The target is a polymerase nucleotidyl transferase domain-containing protein from Bacteroidota.

Target sequence: MSKRMKNNNQIIEIIKNTAQEYLPDAEVLLFGSHARNEASTESDYDILLITKTKLSPKEKLPIRTKIRKSLLLIGIRSDILIQSKSEVDKKKKLPGHIVRKILREAILL

Starting nanobody, numbered sequentially along the chain: QWQLVESGGGLVQAGGSLRLSCTASGFPLSLYATGWYRQTAGNEREWVAFIGHKGGAYYADSVKGRFTISRDNAKNTVYLQMNSLKPEDTAVYYCATPDEGSDDSPSWGQGTPVTVSS

Predicted complex (target, then binder):
Amino acid sequence: MSKRMKNNNQIIEIIKNTAQEYLPDAEVLLFGSHARNEASTESDYDILLITKTKLSPKEKLPIRTKIRKSLLLIGIRSDILIQSKSEVDKKKKLPGHIVRKILREAILL
Amino acid sequence: QWQLVESGGGLVQAGGSLRLSCTASGFPLSLYATGWYRQTAGNEREWVAFIGHKGGAYYADSVKGRFTISRDNAKNTVYLQMNSLKPEDTAVYYCATPDEGSDDSPSWGQGTPVTVSS
């Protein structure tokens, strides 16, 4: 079943609010092709969620899955990365780490 | 097993109202987002309304201000209140929720038909 493309402002609002329903204190950042204005209609939304506390991989997996599947109900395909503030702070100092690249282009939602 | 049942459809005059229900069995709707969709013959299903896990509600432009989505956790039911109905709202209405399986396809109900006469 295909779904009609939504306007970009509504999509961004839904992404932010859906993510924060599961992680209420998280900062929600958009990166990748949508943040660079290079996205096609088929492009996934690349999302970084920055939490105040560190989450284990076991805690992250069901949260990522629930957010991704909720967004798919309305045709929004997403890739979700969850990092704590402390993890981001450490990783942004590592030469070549993807988090540095993400933060240079990311848009706070 | 997971089941969704839509109800509340029928024949109504333009300007009238209907309330659709989507009742789940086998799982609590409160843990998931739920969407309402509609489909006319020969067309793809279109999204109408969405209610998030904690109650955030969103609407397609064609129904904003006329339709309201809500959830009653005690009854395990999501509602679509449809006011100021137009002939263009004539469709089979479906609800859907994420499937717990590995498949990305949502779980769908059987649908409830709505006919709005002029």
């Amino acid at each position: 079943m295909s779904k009609r493309m939504k306007n970009n402002n509504q999509i961004i609002e839904i992404i932010k609010n859906t993510a924060q329903e599961y992680l209420p204190d998280a900062e929600v950042l958009l990166f990748g092709s949508h943040a660079r204005n290079e996205a096609s209609t088929e492009s996934d939304y690349d999302i970084l969620l920055i939490t105040k506390t560190k989450l284990s991989p076991k805690e992250k997996l069901p949260i990522r899955t629930k957010i991704r599947k909720s967004l798919l109900l309305i045709g929004i395909r997403s890739d979700i990365l969850i990092q704590s503030k402390s993890e981001v702070d450490k990783k942004k100092k590592l030469p070549g780490h993807i988090v540095r690249k993400i933060l240079r282009e990311a848009i706070l939602l | 097993q997971w089941q969704l049942v839509e109800s509340g459809g029928g024949l109504v005059q333009a300007g009238g109202s209907l309330r659709l229900s989507c009742t789940a069995s086998g799982f609590p709707l409160s843990l998931y987002a739920t969407g309402w969709y509609r489909q006319t013959a020969g067309n793809e299903r279109e999204w109408v309304a969405f209610i998030g896990h904690k109650g955030g509600a969103y609407y397609a432009d064609s129904v904003k201000g006329r339709f309201t989505i809500s959830r009653d956790n005690a009854k395990n039911t999501v509602y679509l209140q449809m006011n100021s109905l137009k002939p263009e709202d004539t469709a089979v209405y479906y609800c859907a929720t994420p499937d717990e399986g590995s498949d990305d396809s949502p779980s769908w109900g059987q649908g409830t038909p709505v006919t709005v006469s002029s």

All structures and effects on binding here are computed rather than measured.

## Variant 1

Q: Binder His53 touches target Glu21 and Tyr22, while binder Asp104 pairs with target Arg68 and rests against Leu72. Does changing His53 to Tyr and Asp104 to Trp help or hurt?

A: It hurts predicted binding, and the starting sequence remains the working design. No reliable pose emerges. Tryptophan cannot form a salt bridge, which may contribute.

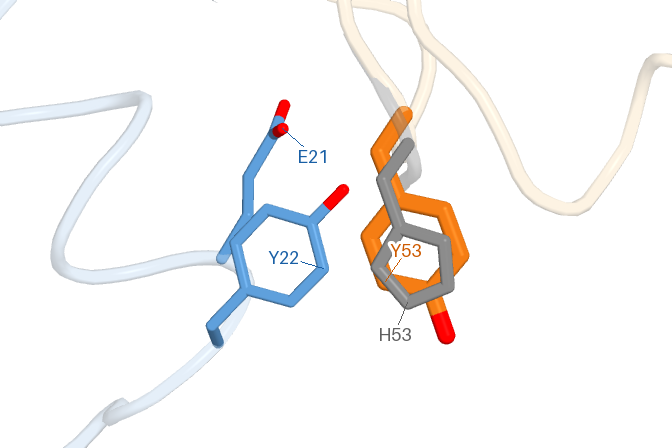
His53 to Tyr beside target Glu21 and Tyr22, with the old side chain gray, the new orange and target residues blue. Dashes in these pictures mark polar contacts in a single prediction; the text goes by what most predictions agree on, which may be fewer bonds.

## Variant 2

Q: Binder Phe50 lies against target Ser70, Leu73 and Ile74, and binder Pro98 against target Lys69 and Leu73. Can you tell whether Phe50 to Asn with Pro98 to Val damages the interface?

A: Yes, predicted binding suffers greatly. The placement becomes uncertain, possibly because a greasy patch loses its aromatic cover and CDR3 loses proline's rigidity.

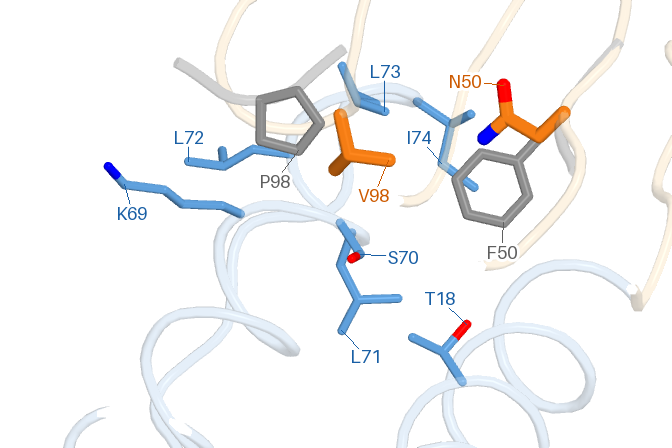
Phe50 to Asn and Pro98 to Val, overlaid on the earlier pose, near target Lys69, Leu73 and Ile74.

## Variant 3

Q: Binder Tyr58 contacts target Glu13, Ile14 and Asn17, and binder Tyr59's backbone hydrogen-bonds to target Gln10. True or false: Tyr58 to Arg with Tyr59 to Arg costs binding?

A: True, the predicted loss is large. No dependable pose remains. Two flexible, charged side chains may substitute poorly for these CDR2 rings.

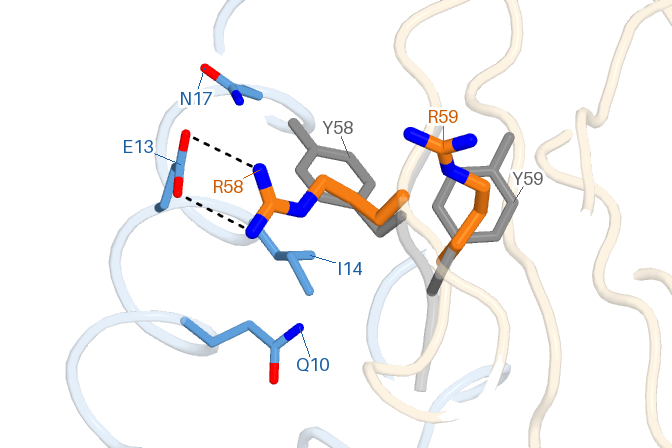
Tyr58 to Arg and Tyr59 to Arg near target Gln10, Glu13, Ile14 and Asn17.

## Variant 4

Q: Binder Ala96 grazes target Leu73, which binder Pro98 also contacts. Up, down or flat: how do Ala96 to Met and Pro98 to Trp affect binding?

A: Sharply down, in the prediction. The new contacts are uncertain, but the larger side chains may crowd the target helix.

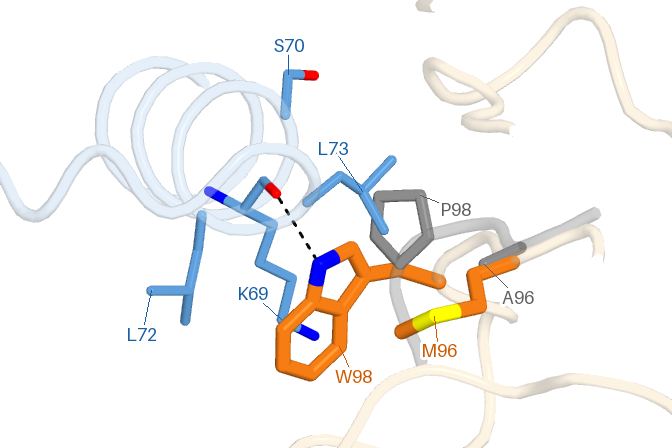
Ala96 to Met and Pro98 to Trp near target Lys69 and Leu73.

## Variant 5

Q: Binder Lys54 contacts target Glu21, and binder Asp104 pairs with target Arg68. Which direction does binding move with Lys54 to Arg and Asp104 to Glu?

A: Downward, as modelled. Both charges are preserved, and without a trustworthy pose the contacts offer no explanation.

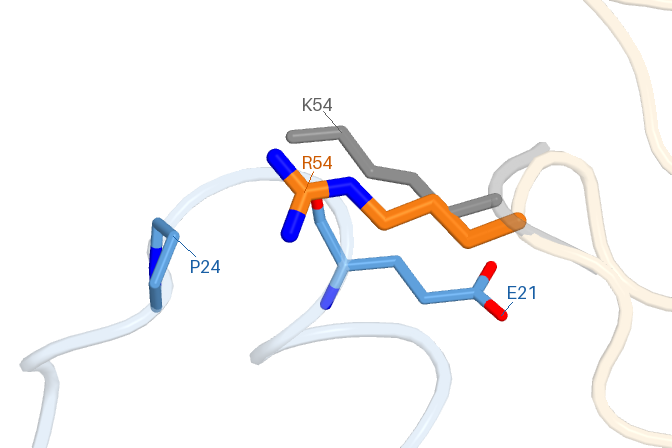
Lys54 to Arg near target Glu21 and Pro24.

## Variant 6

Q: Binder His53 leans on target Tyr22 and bonds through its backbone to Glu21, while binder Ala96 scarcely reaches target Leu73. Do His53 to Ile and Ala96 to Ile help or hurt?

A: They help predicted binding, and both enter the working design. Ile53 keeps the old contacts and adds packing against Glu21, while Ile96 now rests on Leu73. Better nonpolar fit at either site could explain the gain.

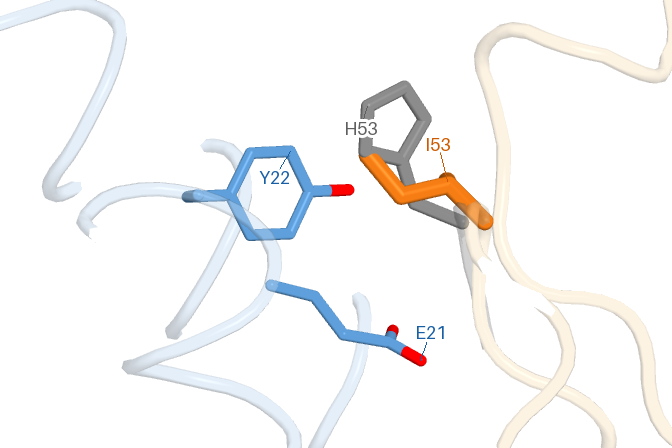
His53 to Ile beside target Glu21 and Tyr22.

## Variant 7

Q: Binder Leu29, in CDR1, has no consistent target contact, whereas binder Lys54 meets target Glu21. Would Leu29 to Ile with Lys54 to Arg damage the interface?

A: Yes, predicted binding suffers badly. With the pose uncertain, contacts cannot say why, though different branching at position 29 might disturb the loop.

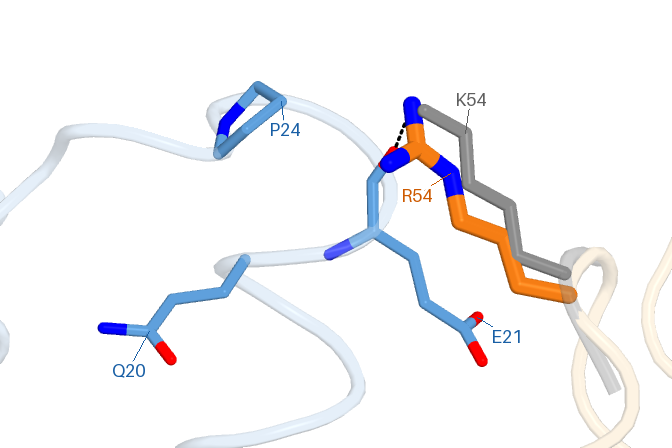
Lys54 to Arg near target Gln20, Glu21 and Pro24.

## Variant 8

Q: Binder Gly55 brushes target Glu21, and binder Pro98 sits against target Lys69 and Leu73. True or false: Gly55 to Asn with Pro98 to Ile costs binding?

A: True, much predicted binding is lost. No clear pose emerges. Glycine and proline both have unusual backbone preferences, so either loop may change shape.

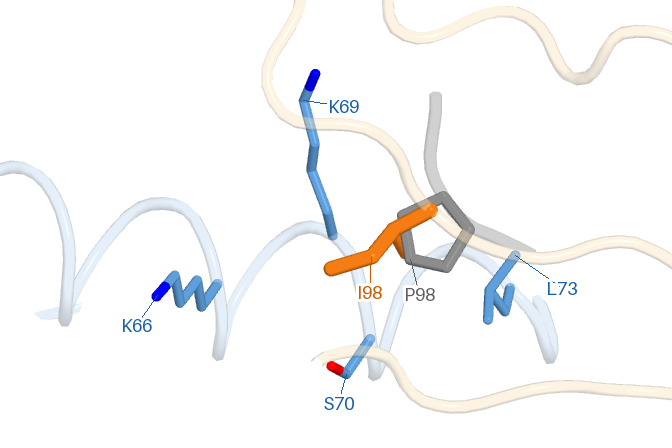
Pro98 to Ile near target Lys69, Ser70 and Leu73.

## Variant 9

Q: Binder Gly55 skims target Glu21, and binder Asp99's backbone bonds to target Lys69. Up, down or flat with Gly55 to Leu and Asp99 to Glu?

A: Down, by prediction. Glu99 keeps the backbone bond and Leu55 finds no lasting contact. That explains little, although CDR2 may prefer glycine's flexibility.

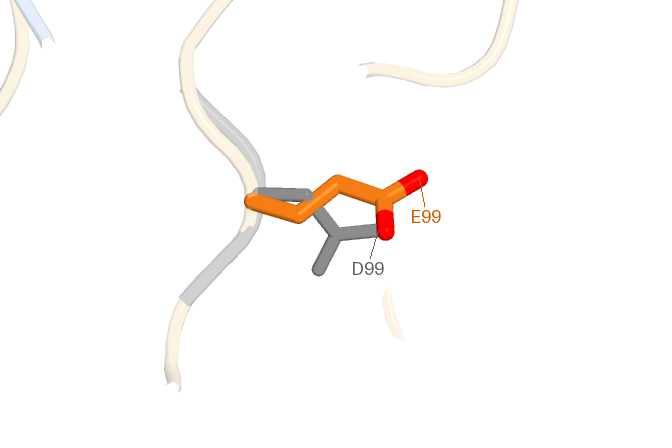
Asp99 to Glu, with no target residue close enough to draw.

## Variant 10

Q: Binder Ile53 contacts target Glu21 and Tyr22, while binder Gly101 now has no regular partner. Which way does binding move with Ile53 to Val and Gly101 to Tyr?

A: Upward in the prediction, and both replacements are kept. Val53 retains the contacts, and Tyr101 makes no stable ones. Binder Asp103 gains salt bridges to target Arg68 and Lys69, while binder Asp104 leaves target Arg68 and Leu72. The benefit may therefore come indirectly, from a rearranged CDR3.

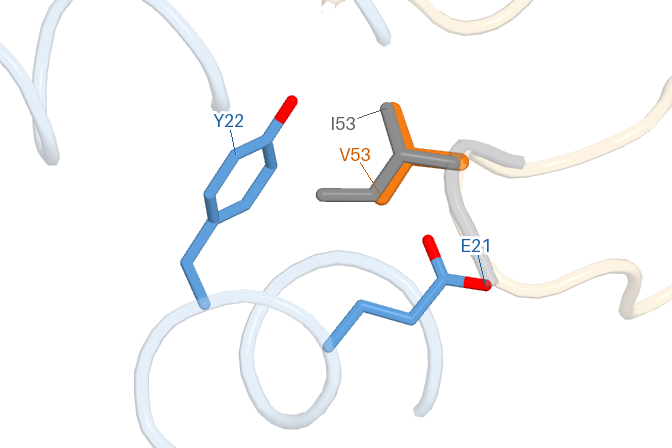
Ile53 to Val beside target Glu21 and Tyr22.

## Variant 11

Q: Binder Thr97 grazes target Leu73, and binder Pro98 rests on target Lys69 and Leu73. Do Thr97 to Val and Pro98 to Phe help or hurt?

A: They hurt predicted binding severely. The binder cannot be placed reliably, again suggesting that proline's shape matters.

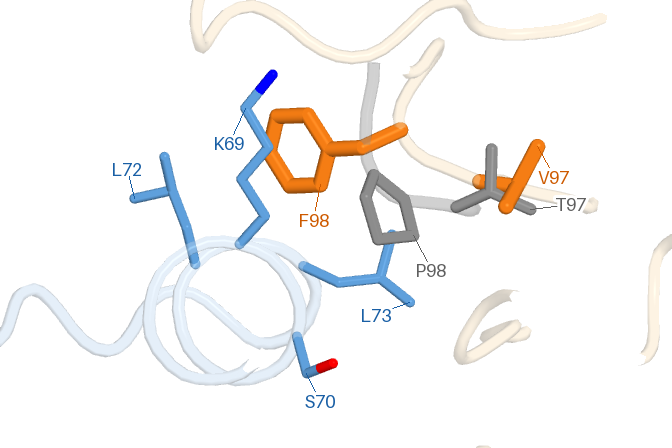
Thr97 to Val and Pro98 to Phe near target Lys69 and Leu73.

## Variant 12

Q: Binder Thr34 lightly touches target Leu73, while binder Lys54 packs and hydrogen-bonds with target Glu21. Can you tell whether Thr34 to Ser with Lys54 to Arg damages the interface?

A: No damage is predicted: binding holds, and the working design stays unchanged. Ser34 remains peripheral, and Arg54 keeps the packing and its own backbone bond. Arginine's earlier setbacks may reflect the accompanying replacements or the different background.

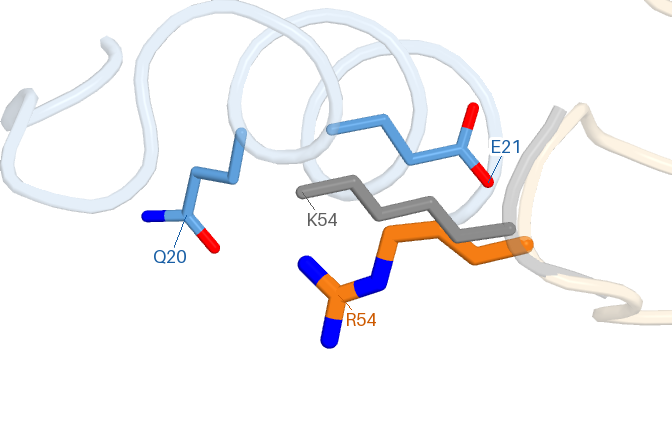
Lys54 to Arg beside target Gln20 and Glu21.

## Variant 13

Q: Binder Phe50 now spans target Ile14, Leu73 and Ile74, and binder Gly55 brushes target Glu21. True or false: Phe50 to Ile with Gly55 to Gln costs binding?

A: True, and the predicted cost is large. Ile50 misses Ile14, Gln55 stays marginal, and binder Lys54 loses its backbone bond to Glu21. The ring's reach, glycine's flexibility or both may matter.

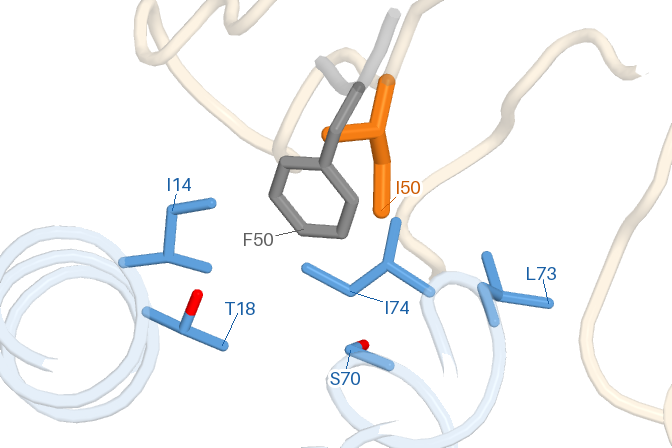
Phe50 to Ile near target Ile14, Leu73 and Ile74.

## Variant 14

Q: Binder Gly56 skims target Glu21, and binder Asp104 now pairs with target Arg77. Up, down or flat with Gly56 to Arg and Asp104 to Gln?

A: Down, as computed. Arg56 reaches target Asn17, but neutral Gln104 only grazes target Leu72 and Arg77. Losing the salt bridge and nearby hydrogen bonds may outweigh the new packing.

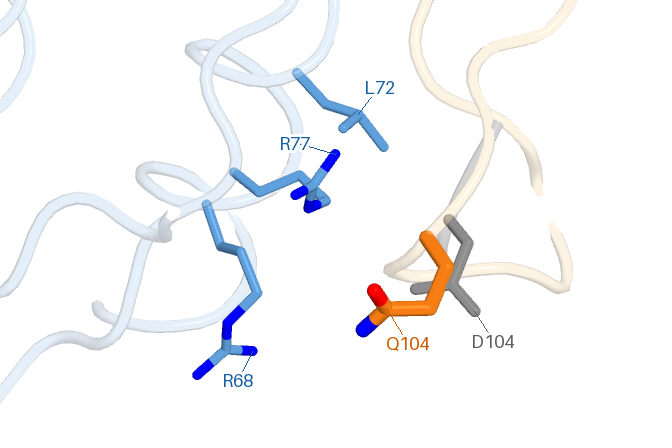
Asp104 to Gln near target Arg68, Leu72 and Arg77.

## Variant 15

Q: Binder Ile96 presses on target Leu73, and binder Asp104 pairs with target Arg77. Where does binding go with Ile96 to Ala and Asp104 to Tyr?

A: Far downward, in the prediction. Ala96 hardly reaches Leu73, and Tyr104 only brushes target Arg68 and Leu72. Lost packing and lost charge could both contribute.

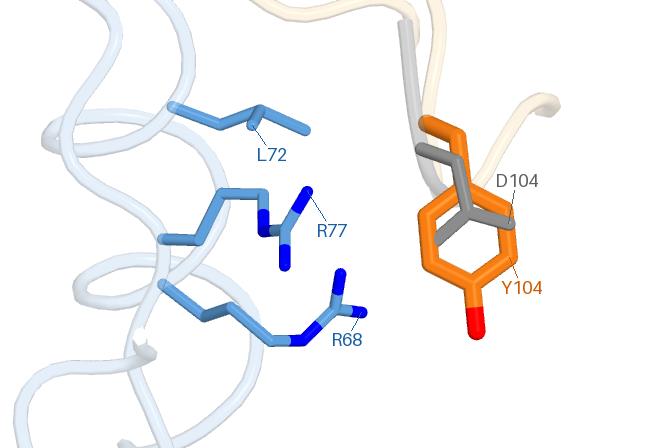
Asp104 to Tyr near target Arg68, Leu72 and Arg77.

## Variant 16

Q: Starting from those same contacts with target Leu73 and Arg77, do Ile96 to Ala and Asp104 to Asn help or hurt the binder?

A: They hurt predicted binding greatly. Both new residues make only glancing contact, and binder Asp103 loses its salt bridge to target Lys69. Asparagine matches aspartate in size, so bulk at 104 is unlikely to explain both this loss and the previous one.

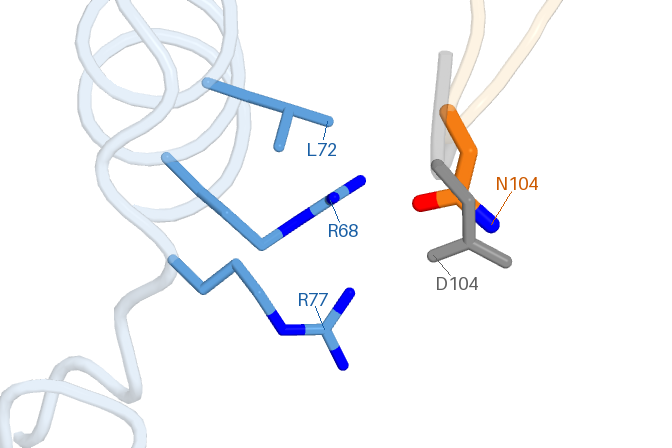
Asp104 to Asn near target Arg68, Leu72 and Arg77.

## Variant 17

Q: Binder Thr97 sits at the edge of target Leu73, while binder Pro98 covers target Lys69 and Leu73. Would Thr97 to Phe with Pro98 to Ser damage the interface?

A: Yes, modelled binding suffers heavily. Ser98 keeps Lys69 but loses Leu73, which Phe97 only grazes. A small polar residue probably covers leucine poorly.

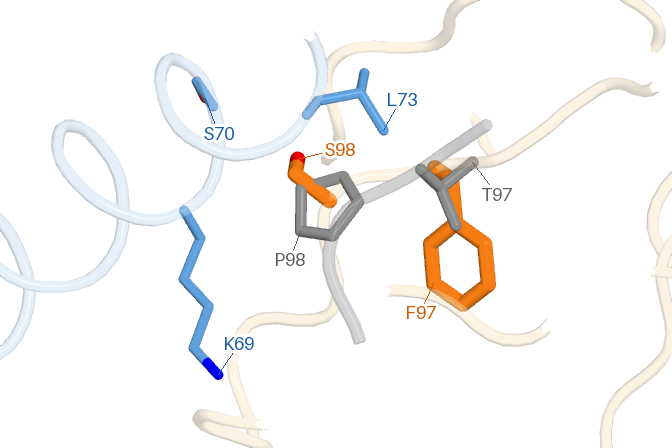
Thr97 to Phe and Pro98 to Ser near target Lys69, Ser70 and Leu73.

## Variant 18

Q: Binder Tyr59's backbone bonds to target Gln10, and binder Ser102 brushes target Lys69. True or false: Tyr59 to Gln with Ser102 to Asn costs binding?

A: False; predicted binding improves, and both join the working design. Their own contacts are unchanged, suggesting an indirect effect. Binder Tyr37 gains packing with target Leu73, binder Asp103 with target Lys69, and binder Gly56 gains a backbone bond to target Glu21.

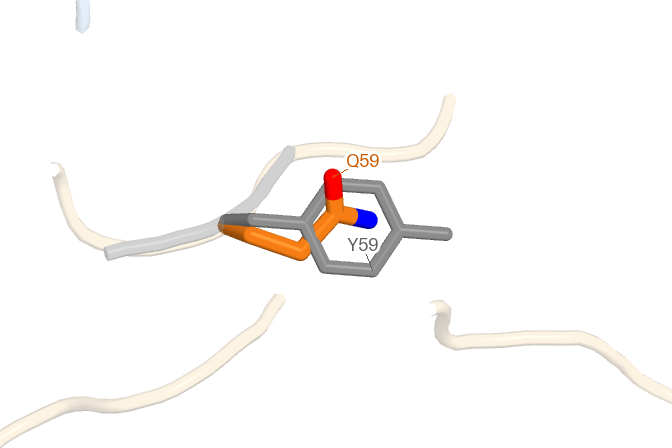
Tyr59 to Gln, with no target residue close enough to draw.

## Variant 19

Q: Binder Thr34 grazes target Leu73, while binder Asp103 pairs with target Lys69 and bonds through its backbone to Arg68. Up, down or flat with Thr34 to Asp and Asp103 to Gln?

A: Flat, as predicted, and neither is kept. Asp34 stays peripheral. Gln103 hydrogen-bonds to Arg68 and Lys69, perhaps offsetting the lost salt bridge.

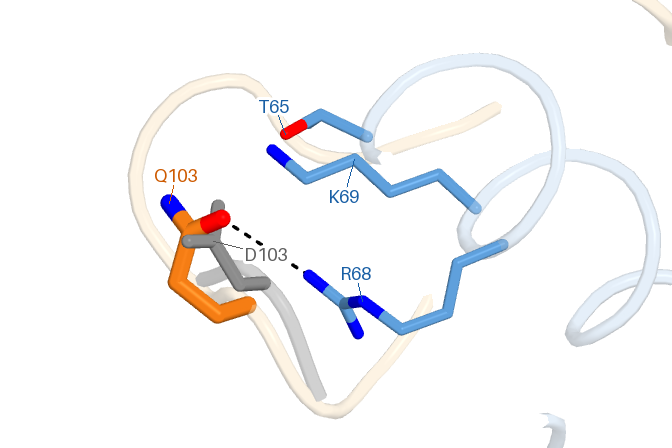
Asp103 to Gln near target Thr65, Arg68 and Lys69.

## What the target wants

The best design is variant 18, predicted to bind far better than the start. It carries His53 to Val, Tyr59 to Gln, Ala96 to Ile, Gly101 to Tyr and Ser102 to Asn.

Final sequence: QWQLVESGGGLVQAGGSLRLSCTASGFPLSLYATGWYRQTAGNEREWVAFIGVKGGAYQADSVKGRFTISRDNAKNTVYLQMNSLKPEDTAVYYCITPDEYNDDSPSWGQGTPVTVSS

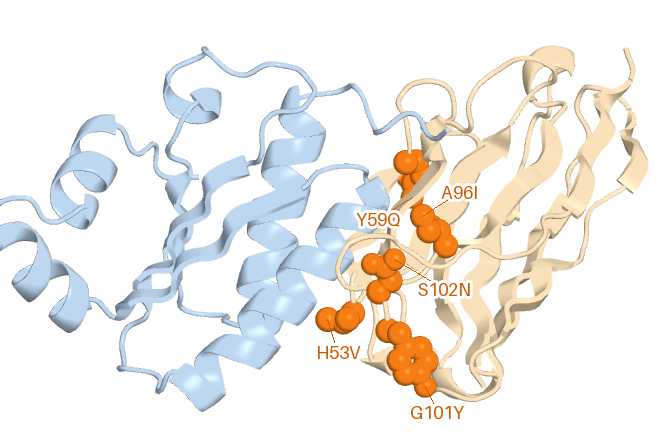
The final complex, with the target pale blue, the binder pale orange and changed side chains as orange spheres.

The predictions favor nonpolar cover for target Ile14, Leu73 and Ile74, supplied by the binder's aromatic Tyr37, Trp47, Phe50 and Tyr58, branched Ile96 and rigid Pro98. At target Glu21 and Tyr22, they favor valine or isoleucine at binder position 53, with hydrogen bonds from the CDR2 backbone. For target Arg68, Lys69 and Arg77, they favor aspartate at binder position 104 and an acidic or hydrogen-bonding side chain at 103.

They disfavor replacing binder Pro98, Asp104, Gly55 or Gly56, removing the rings at 50 and 58, and shrinking Ile96. Because every variant pairs two replacements, these single-position preferences remain inferences.